The target is CcgAII, a small protein from Enterobacterales. Its binding site is built from several helices and the loops between them, with exposed hydrophobic side chains lying close to acidic ones.

The target sequence is: METFDTDKFRSELDILSRKIMPGCGLVFELYQRRLSAAIDNFVAGLPEEQQTLAFELARQEFDYRSAEEITDEIRRDTENGYCCHGLDRNCCPLGCGDLDQY

The starting design, an 83-residue helical minibinder, is: SSEADKIARAIVKELEKNGVSNVSASEMKEVLKNARPGMSKKQMKRFLKFFLLQKGAKHSAATAALKSIDPEEIAKAYVKALQ

Structure prediction before any mutation:
Amino acid sequence: METFDTDKFRSELDILSRKIMPGCGLVFELYQRRLSAAIDNFVAGLPEEQQTLAFELARQEFDYRSAEEITDEIRRDTENGYCCHGLDRNCCPLGCGDLDQY
Amino acid sequence: SSEADKIARAIVKELEKNGVSNVSASEMKEVLKNARPGMSKKQMKRFLKFFLLQKGAKHSAATAALKSIDPEEIAKAYVKALQ
């Protein structure tokens, strides 16, 4: 009986994370989007019975969110008045002084 | 300022307790200066986590270290360091 090897999975995701980091600067949202897409592809190659556990670990430890979830979170943050780095230059961090919501 | 130095050293000390030992107080001050005033507590925590990962911290170590640091205290320290 083969069980899901979480340590091996963590090691593989760490490799993906390390490959993606250099292109993202300090922009977490870009990193999250790119890593989550890579995780989608990687998990699609796993046995179907392991995929739910794989996604749950990725959410807990690698900030995984689906592309739809990322889009929804950005939309909600924007509606609540937070700046969204790398997505709206008029909401750019140095210009956020116009948003006196805090 | 000496207040910013104290805060940076305290954060680095807390990081070291959680196995994140490759960040100096000088580097911590520099990254906190780059944190933006429009960031929420969630965004600040993610910003700092991503910085720690870029410095070579393991994902589990970075996650654990930031659980031990109150995001509200980090935000207060950032505001004080800019004043």

All structures and effects on binding described here come from computer prediction, not from measurements at the bench. Each round makes one substitution in the binder and compares the result with the incumbent, the best design so far.

Round 1 is Phe50Ala, in the binder's third helix. The phenylalanine lies against the target's Cys24, Leu26, Val27, Phe28 and Tyr31. The variant is predicted to bind more tightly and becomes the incumbent. Alanine keeps only Leu26 and Phe28, but the binder resettles: its Leu53 reaches target Tyr31, and its Gln54 rests on target Met21 and hydrogen-bonds to that backbone. Hydrogen bonds to target Arg18 and Asp14 are lost. The bulky ring may have kept the helix from seating well.

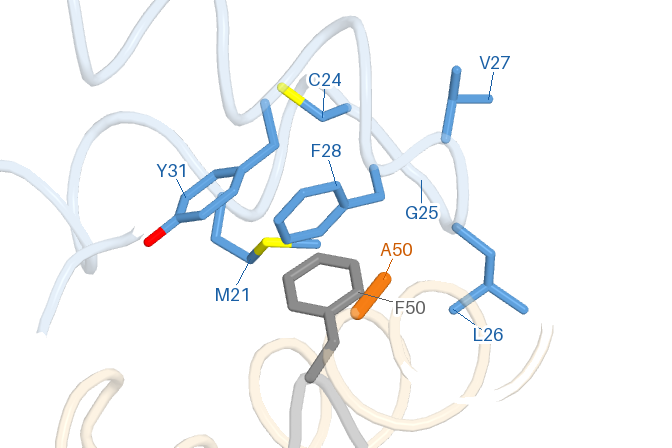
Phe50Ala near target Leu26, Phe28 and Tyr31, with the old side chain in gray, the new one in orange and target residues in blue. Throughout, dashed lines are the polar contacts of just the one model drawn; a bond that most other predictions lack is treated as absent in the text.

Round 2 tries Phe47Arg, one turn earlier, where the ring rests on target Leu26. The modelled interaction gets weaker. In a shifted pose, arginine only grazes target Leu26 and Leu87. A flexible, charged side chain is probably a poor cover for an exposed leucine.

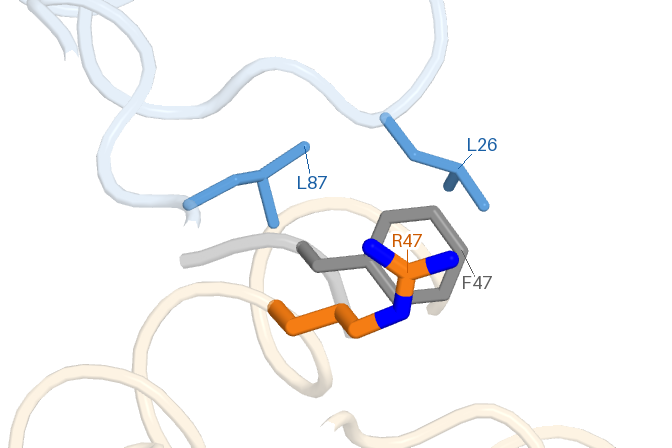
Phe47Arg with target Leu26 and Leu87.

In round 3, Thr63Lys replaces a fourth-helix threonine that hydrogen-bonds to the backbone of target Glu61. The predicted effect is strongly negative. Lysine bonds to the backbone of target Gln60 instead, the binder moves, and its His59 loses a hydrogen bond to target Asp63. The short threonine seems to hold this helix at a spacing that suits its neighbors.

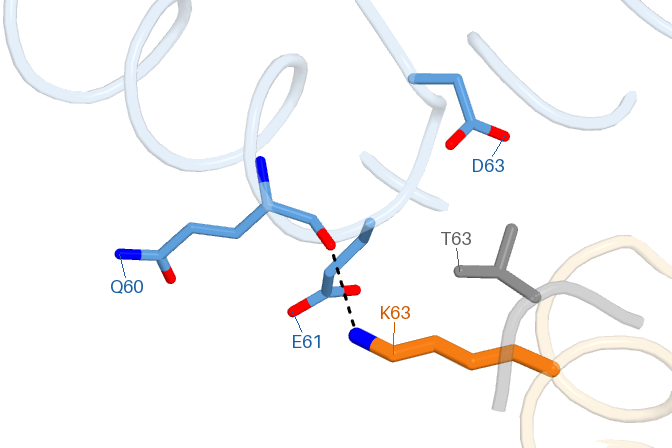
Thr63Lys with target Gln60, Glu61 and Asp63.

Round 4 makes Lys76Ile in the fifth helix, at a position with no lasting target contact. Predicted binding is essentially unchanged, so the incumbent stays. Isoleucine finds no partner either, and a shift that separates binder Ser40 from target Tyr82 has little apparent cost.

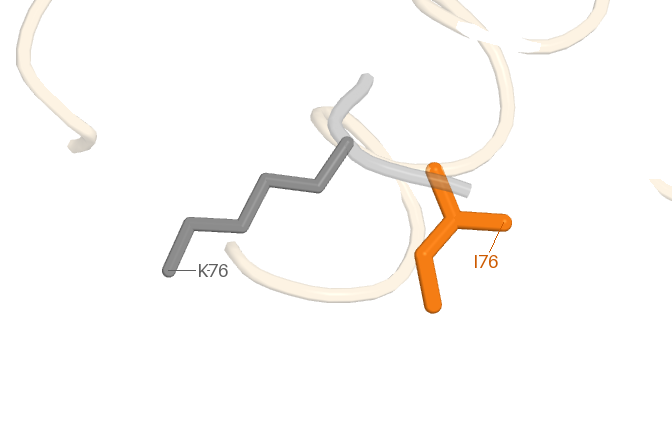
Lys76Ile, with the old binder laid onto the new pose and no target residue close enough to draw.

Round 5 brings Ala57Ser to the loop after the third helix, where alanine brushes target Arg18. This is predicted to destabilize the complex severely. The variant has no reliable placement on the target, so contacts cannot explain why one added hydroxyl matters so much.

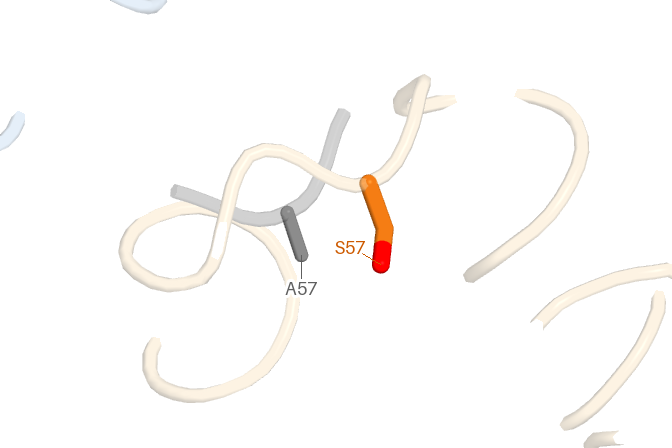
Ala57Ser, with no target residue near enough to show.

Round 6 tests Arg46Tyr. This third-helix arginine leans on target Phe28 and forms a salt bridge with target Glu73. The variant is predicted to bind more weakly. Tyrosine touches target Met21, Leu26, Val27, Phe28 and Tyr31, but the salt bridge is gone, and the shifted binder gives up contacts made by its Ala50, Leu53 and Gln54. The added hydrophobic contact apparently fails to repay those losses.

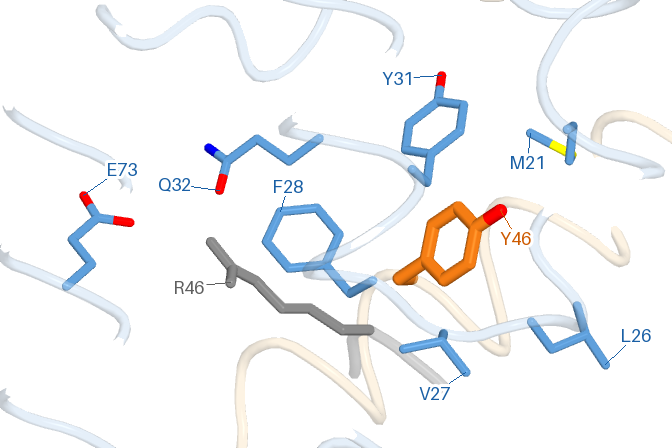
Arg46Tyr with target Met21, Leu26, Phe28, Tyr31 and Glu73.

Round 7 is His59Thr, in the fourth helix. The histidine nestles among target Tyr31, Phe62 and Asp63, hydrogen-bonding to Tyr31 and Asp63 and, through a backbone link, to Asp14. The substitution is expected to hurt. Threonine keeps Phe62 and bonds to target Ser17, but the other links disappear. It likely cannot match a ring that offers both a flat face and two hydrogen-bonding nitrogens.

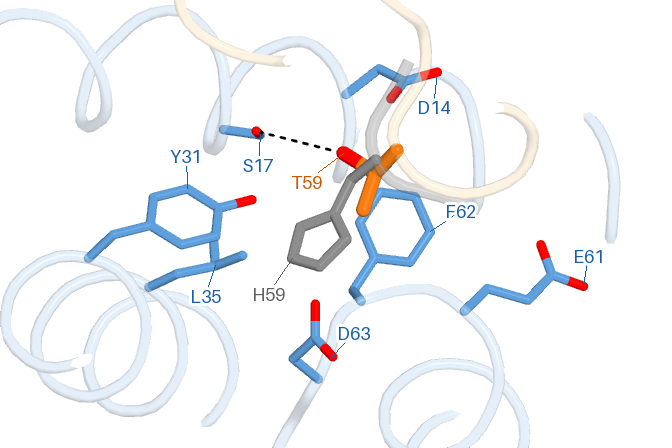
His59Thr among target Asp14, Ser17, Tyr31, Phe62 and Asp63.

In round 8, Lys58Ser shortens the adjacent loop residue, which lies against target Asp14. The modelled interaction weakens. Serine makes only glancing contact with target Asp14 and Arg18, suggesting that lysine's reach, and perhaps its positive charge, suits the aspartate.

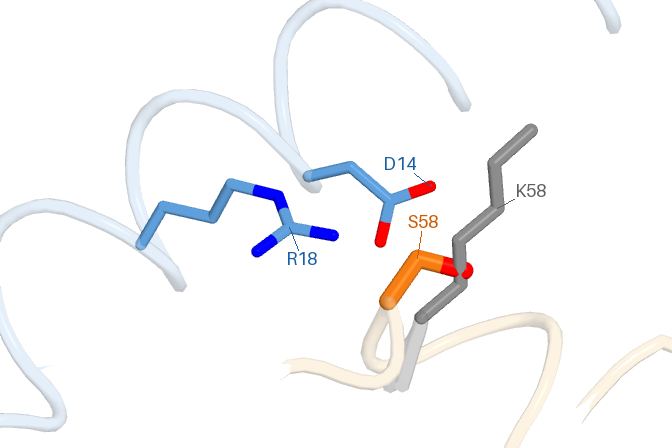
Lys58Ser with target Asp14 and Arg18.

Round 9 applies Phe47Met to the ring that covers target Leu26. Predicted binding becomes much weaker. Methionine still touches Leu26, while binder Thr63 loses its bond to the backbone of target Glu61. The contacts hardly explain so large a drop, but together with the arginine result it suggests a need for the ring's rigid shape as well as its hydrophobicity.

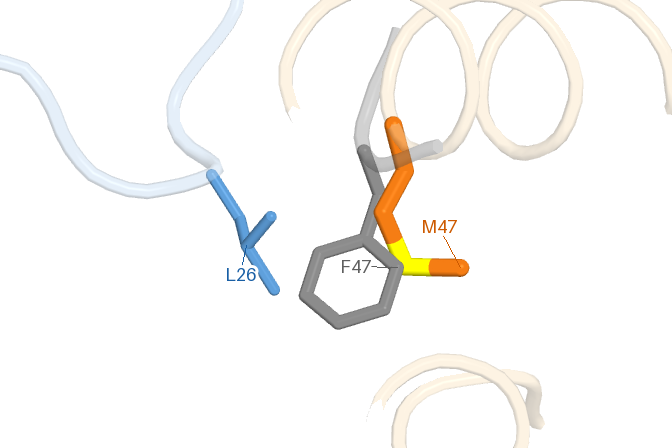
Phe47Met against target Leu26.

Round 10 makes Arg36Lys in a binder loop that skims target Gln101 and Tyr102. The predicted effect is neutral, and the incumbent stands. Lysine holds no steady contact and the pose drifts, so those light touches probably contribute little.

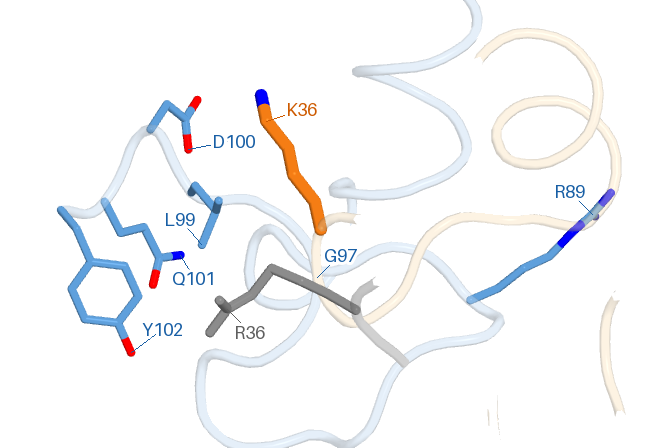
Arg36Lys near the target's tail, including Asp100, Gln101 and Tyr102.

Round 11 tries His59Lys, replacing the ring that bonds to target Tyr31 and Asp63. This is expected to hurt badly. No dependable pose emerges, leaving no new contacts to inspect. As with threonine, the likely problem is losing the histidine's fit, and a positive charge does not compensate.

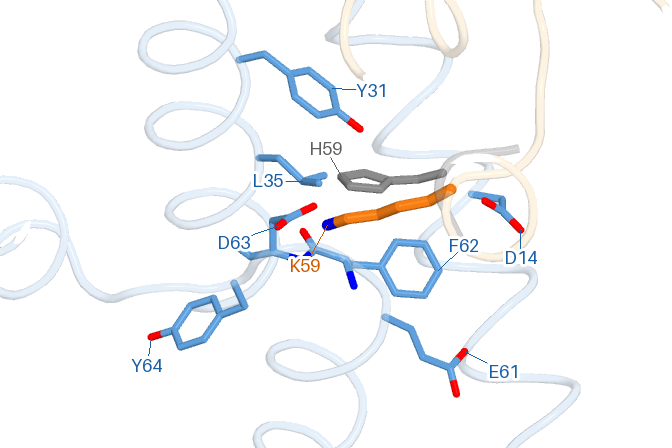
His59Lys laid onto the earlier design's pose, near target Tyr31, Phe62 and Asp63.

In round 12, Leu53Met changes a third-helix residue that sits against target Met21 and Tyr31. Predicted binding stays about level, and the incumbent keeps its leucine. Methionine touches the same pair, although binder His59 loses its backbone link to target Asp14. This spot seems to accept either medium-sized hydrophobic side chain.

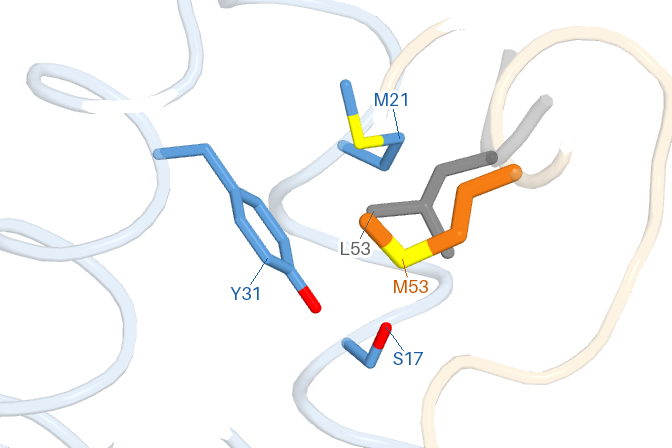
Leu53Met with target Ser17, Met21 and Tyr31.

Round 13 is Asn34Ser, in the second helix, where asparagine has only a faint contact with target Tyr102. The substitution is predicted to stabilize the complex, and it joins Phe50Ala in the incumbent. Serine has no steady target partner, so the contacts leave the gain unexplained.

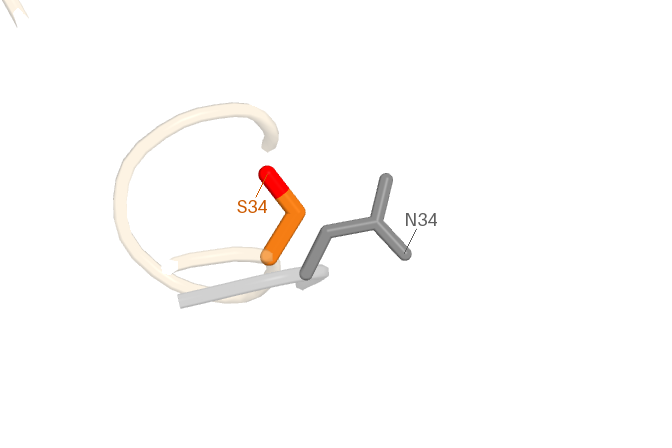
Asn34Ser, with no target residue within drawing range.

Round 14 applies Lys58Ser to this new incumbent, whose lysine still rests on target Asp14. The predicted effect is negative. Serine again only brushes target Asp14 and Arg18, and this time the binder shifts, losing contacts with target Leu26, Phe62 and Tyr82. The repeat strengthens the case for a long side chain here.

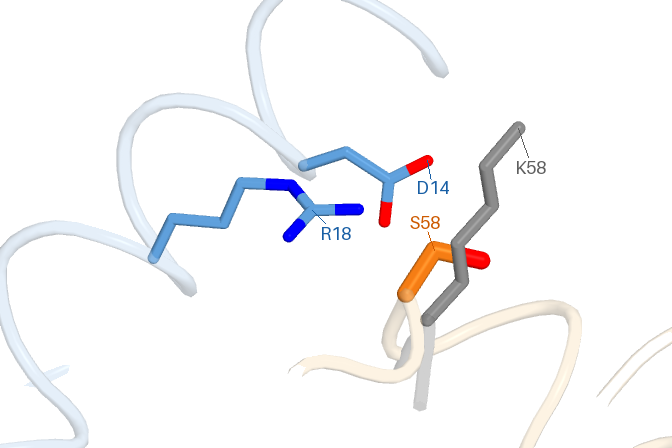
Lys58Ser in the design carrying Ser34, with target Asp14 and Arg18.

Round 15 tests Ser40Leu, at a loop serine touching target Tyr82. The variant is predicted to bind more weakly. Leucine keeps that contact, and the shifted pose brings binder Lys49 against target Phe28. The contacts offer no clear cause, though the loop may prefer a small polar residue.

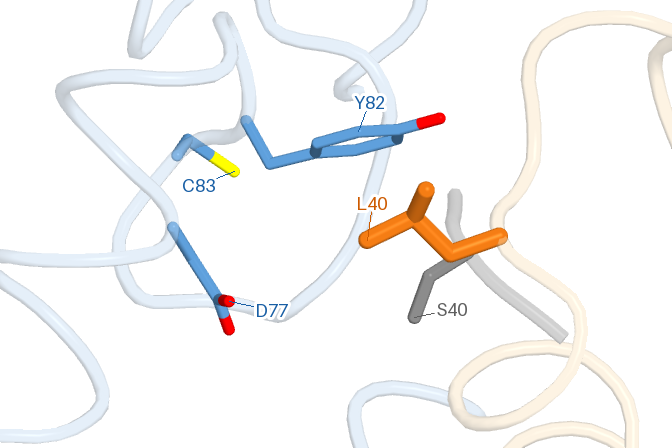
Ser40Leu with target Asp77, Tyr82 and Cys83.

In round 16, Ser40Val replaces the same serine beside target Tyr82. The modelled interaction gets weaker here too. Valine makes no lasting contact, and binder Gln54 leaves target Leu26. A serine just before a helix often caps it with its hydroxyl, a possible role that neither valine nor leucine could fill.

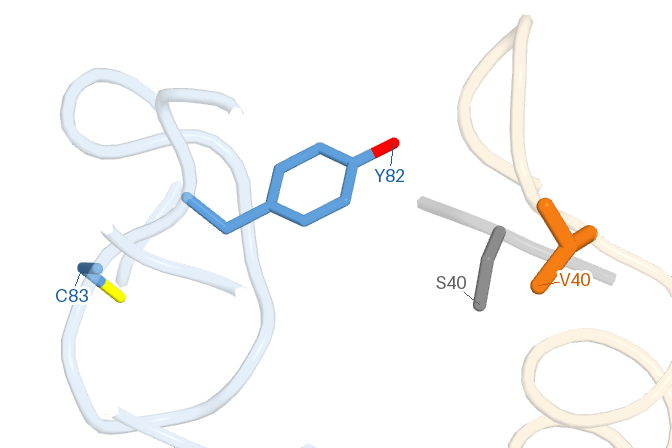
Ser40Val near target Tyr82 and Cys83.

Round 17 makes Tyr78Ala in the fifth helix, where tyrosine has no steady contact with the target. It is predicted to destabilize the complex. Alanine has no partner either, yet the pose changes: binder Arg46 gains a salt bridge to target Glu29, and binder Ser40 leaves target Tyr82. The tyrosine may support the binder's own fold.

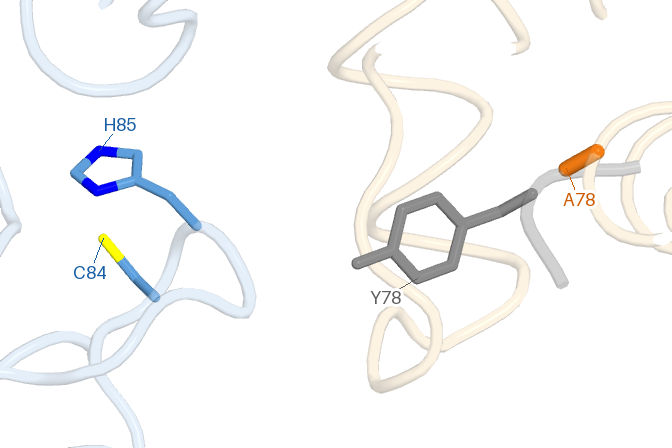
Tyr78Ala with target Cys84 and His85.

Round 18 is Arg46Ala. The arginine touches target Phe28 and pairs with target Glu73, while lying near the like charge of target Arg65. The substitution is expected to hurt. Alanine retains Phe28, but the binder shifts and both salt bridges to Glu73 vanish, including the one from binder Lys42. Tyrosine also gave up the position 46 bridge, so that pairing probably outweighs any repulsion from Arg65.

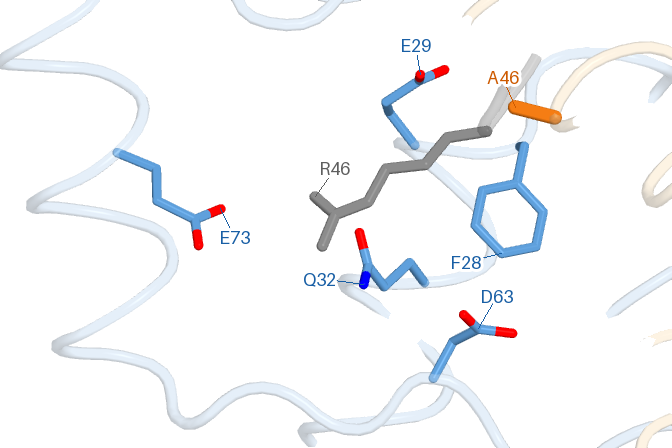
Arg46Ala with target Phe28, Glu29 and Glu73.

Round 19 tries Lys29Leu, at a second-helix position with no persistent target contact. The predicted effect is positive, and the variant becomes the incumbent. The pose shifts, but leucine gains no partner on the target. It might steady the binder's helix, though the contacts give no explanation.

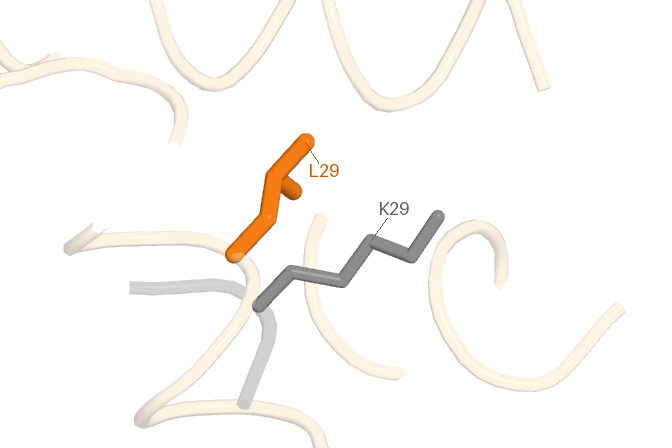
Lys29Leu, with no target residue close enough to appear.

The best design overall is Lys29Leu/Asn34Ser/Phe50Ala. It is predicted to bind far more tightly than the starting design, and its interface is modelled with confidence.

Its sequence is: SSEADKIARAIVKELEKNGVSNVSASEMLEVLKSARPGMSKKQMKRFLKAFLLQKGAKHSAATAALKSIDPEEIAKAYVKALQ

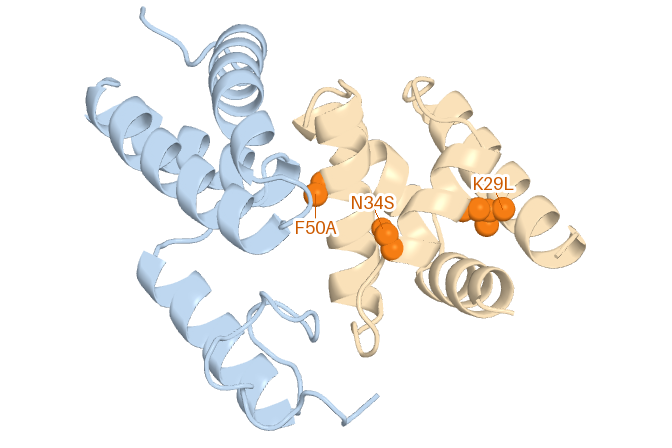
The whole final complex, with the target in pale blue, the binder in pale orange and the side chains that differ from the start as orange spheres.

The predictions favor a binder that lays its third helix across the target's Met21, Leu26, Phe28 and Tyr31. On that helix they favor phenylalanine at 47, a small alanine at 50, and leucine or methionine at 53, with Gln54 bonding to the target backbone. Around this patch, positive side chains meet the target's acids: binder Lys42 and Arg46 pair with Glu73, Lys49 pairs with Asp63, and Lys58 rests on Asp14. In the fourth helix, the preferred residues are histidine at 59, for target Tyr31, Phe62 and Asp63, and threonine at 63, for the backbone of target Glu61.

The same predictions argue against a bulky ring at binder position 46 or 50, flexible replacements for Phe47, and any loss of the His59 ring or the Arg46 charge. They also disfavor hydrophobic residues at 40, serine at 57 or 58, and lysine at 63. Away from the main contacts, they favor Leu29, Ser34 and Tyr78, so a position can matter even when it has no steady hold on the target.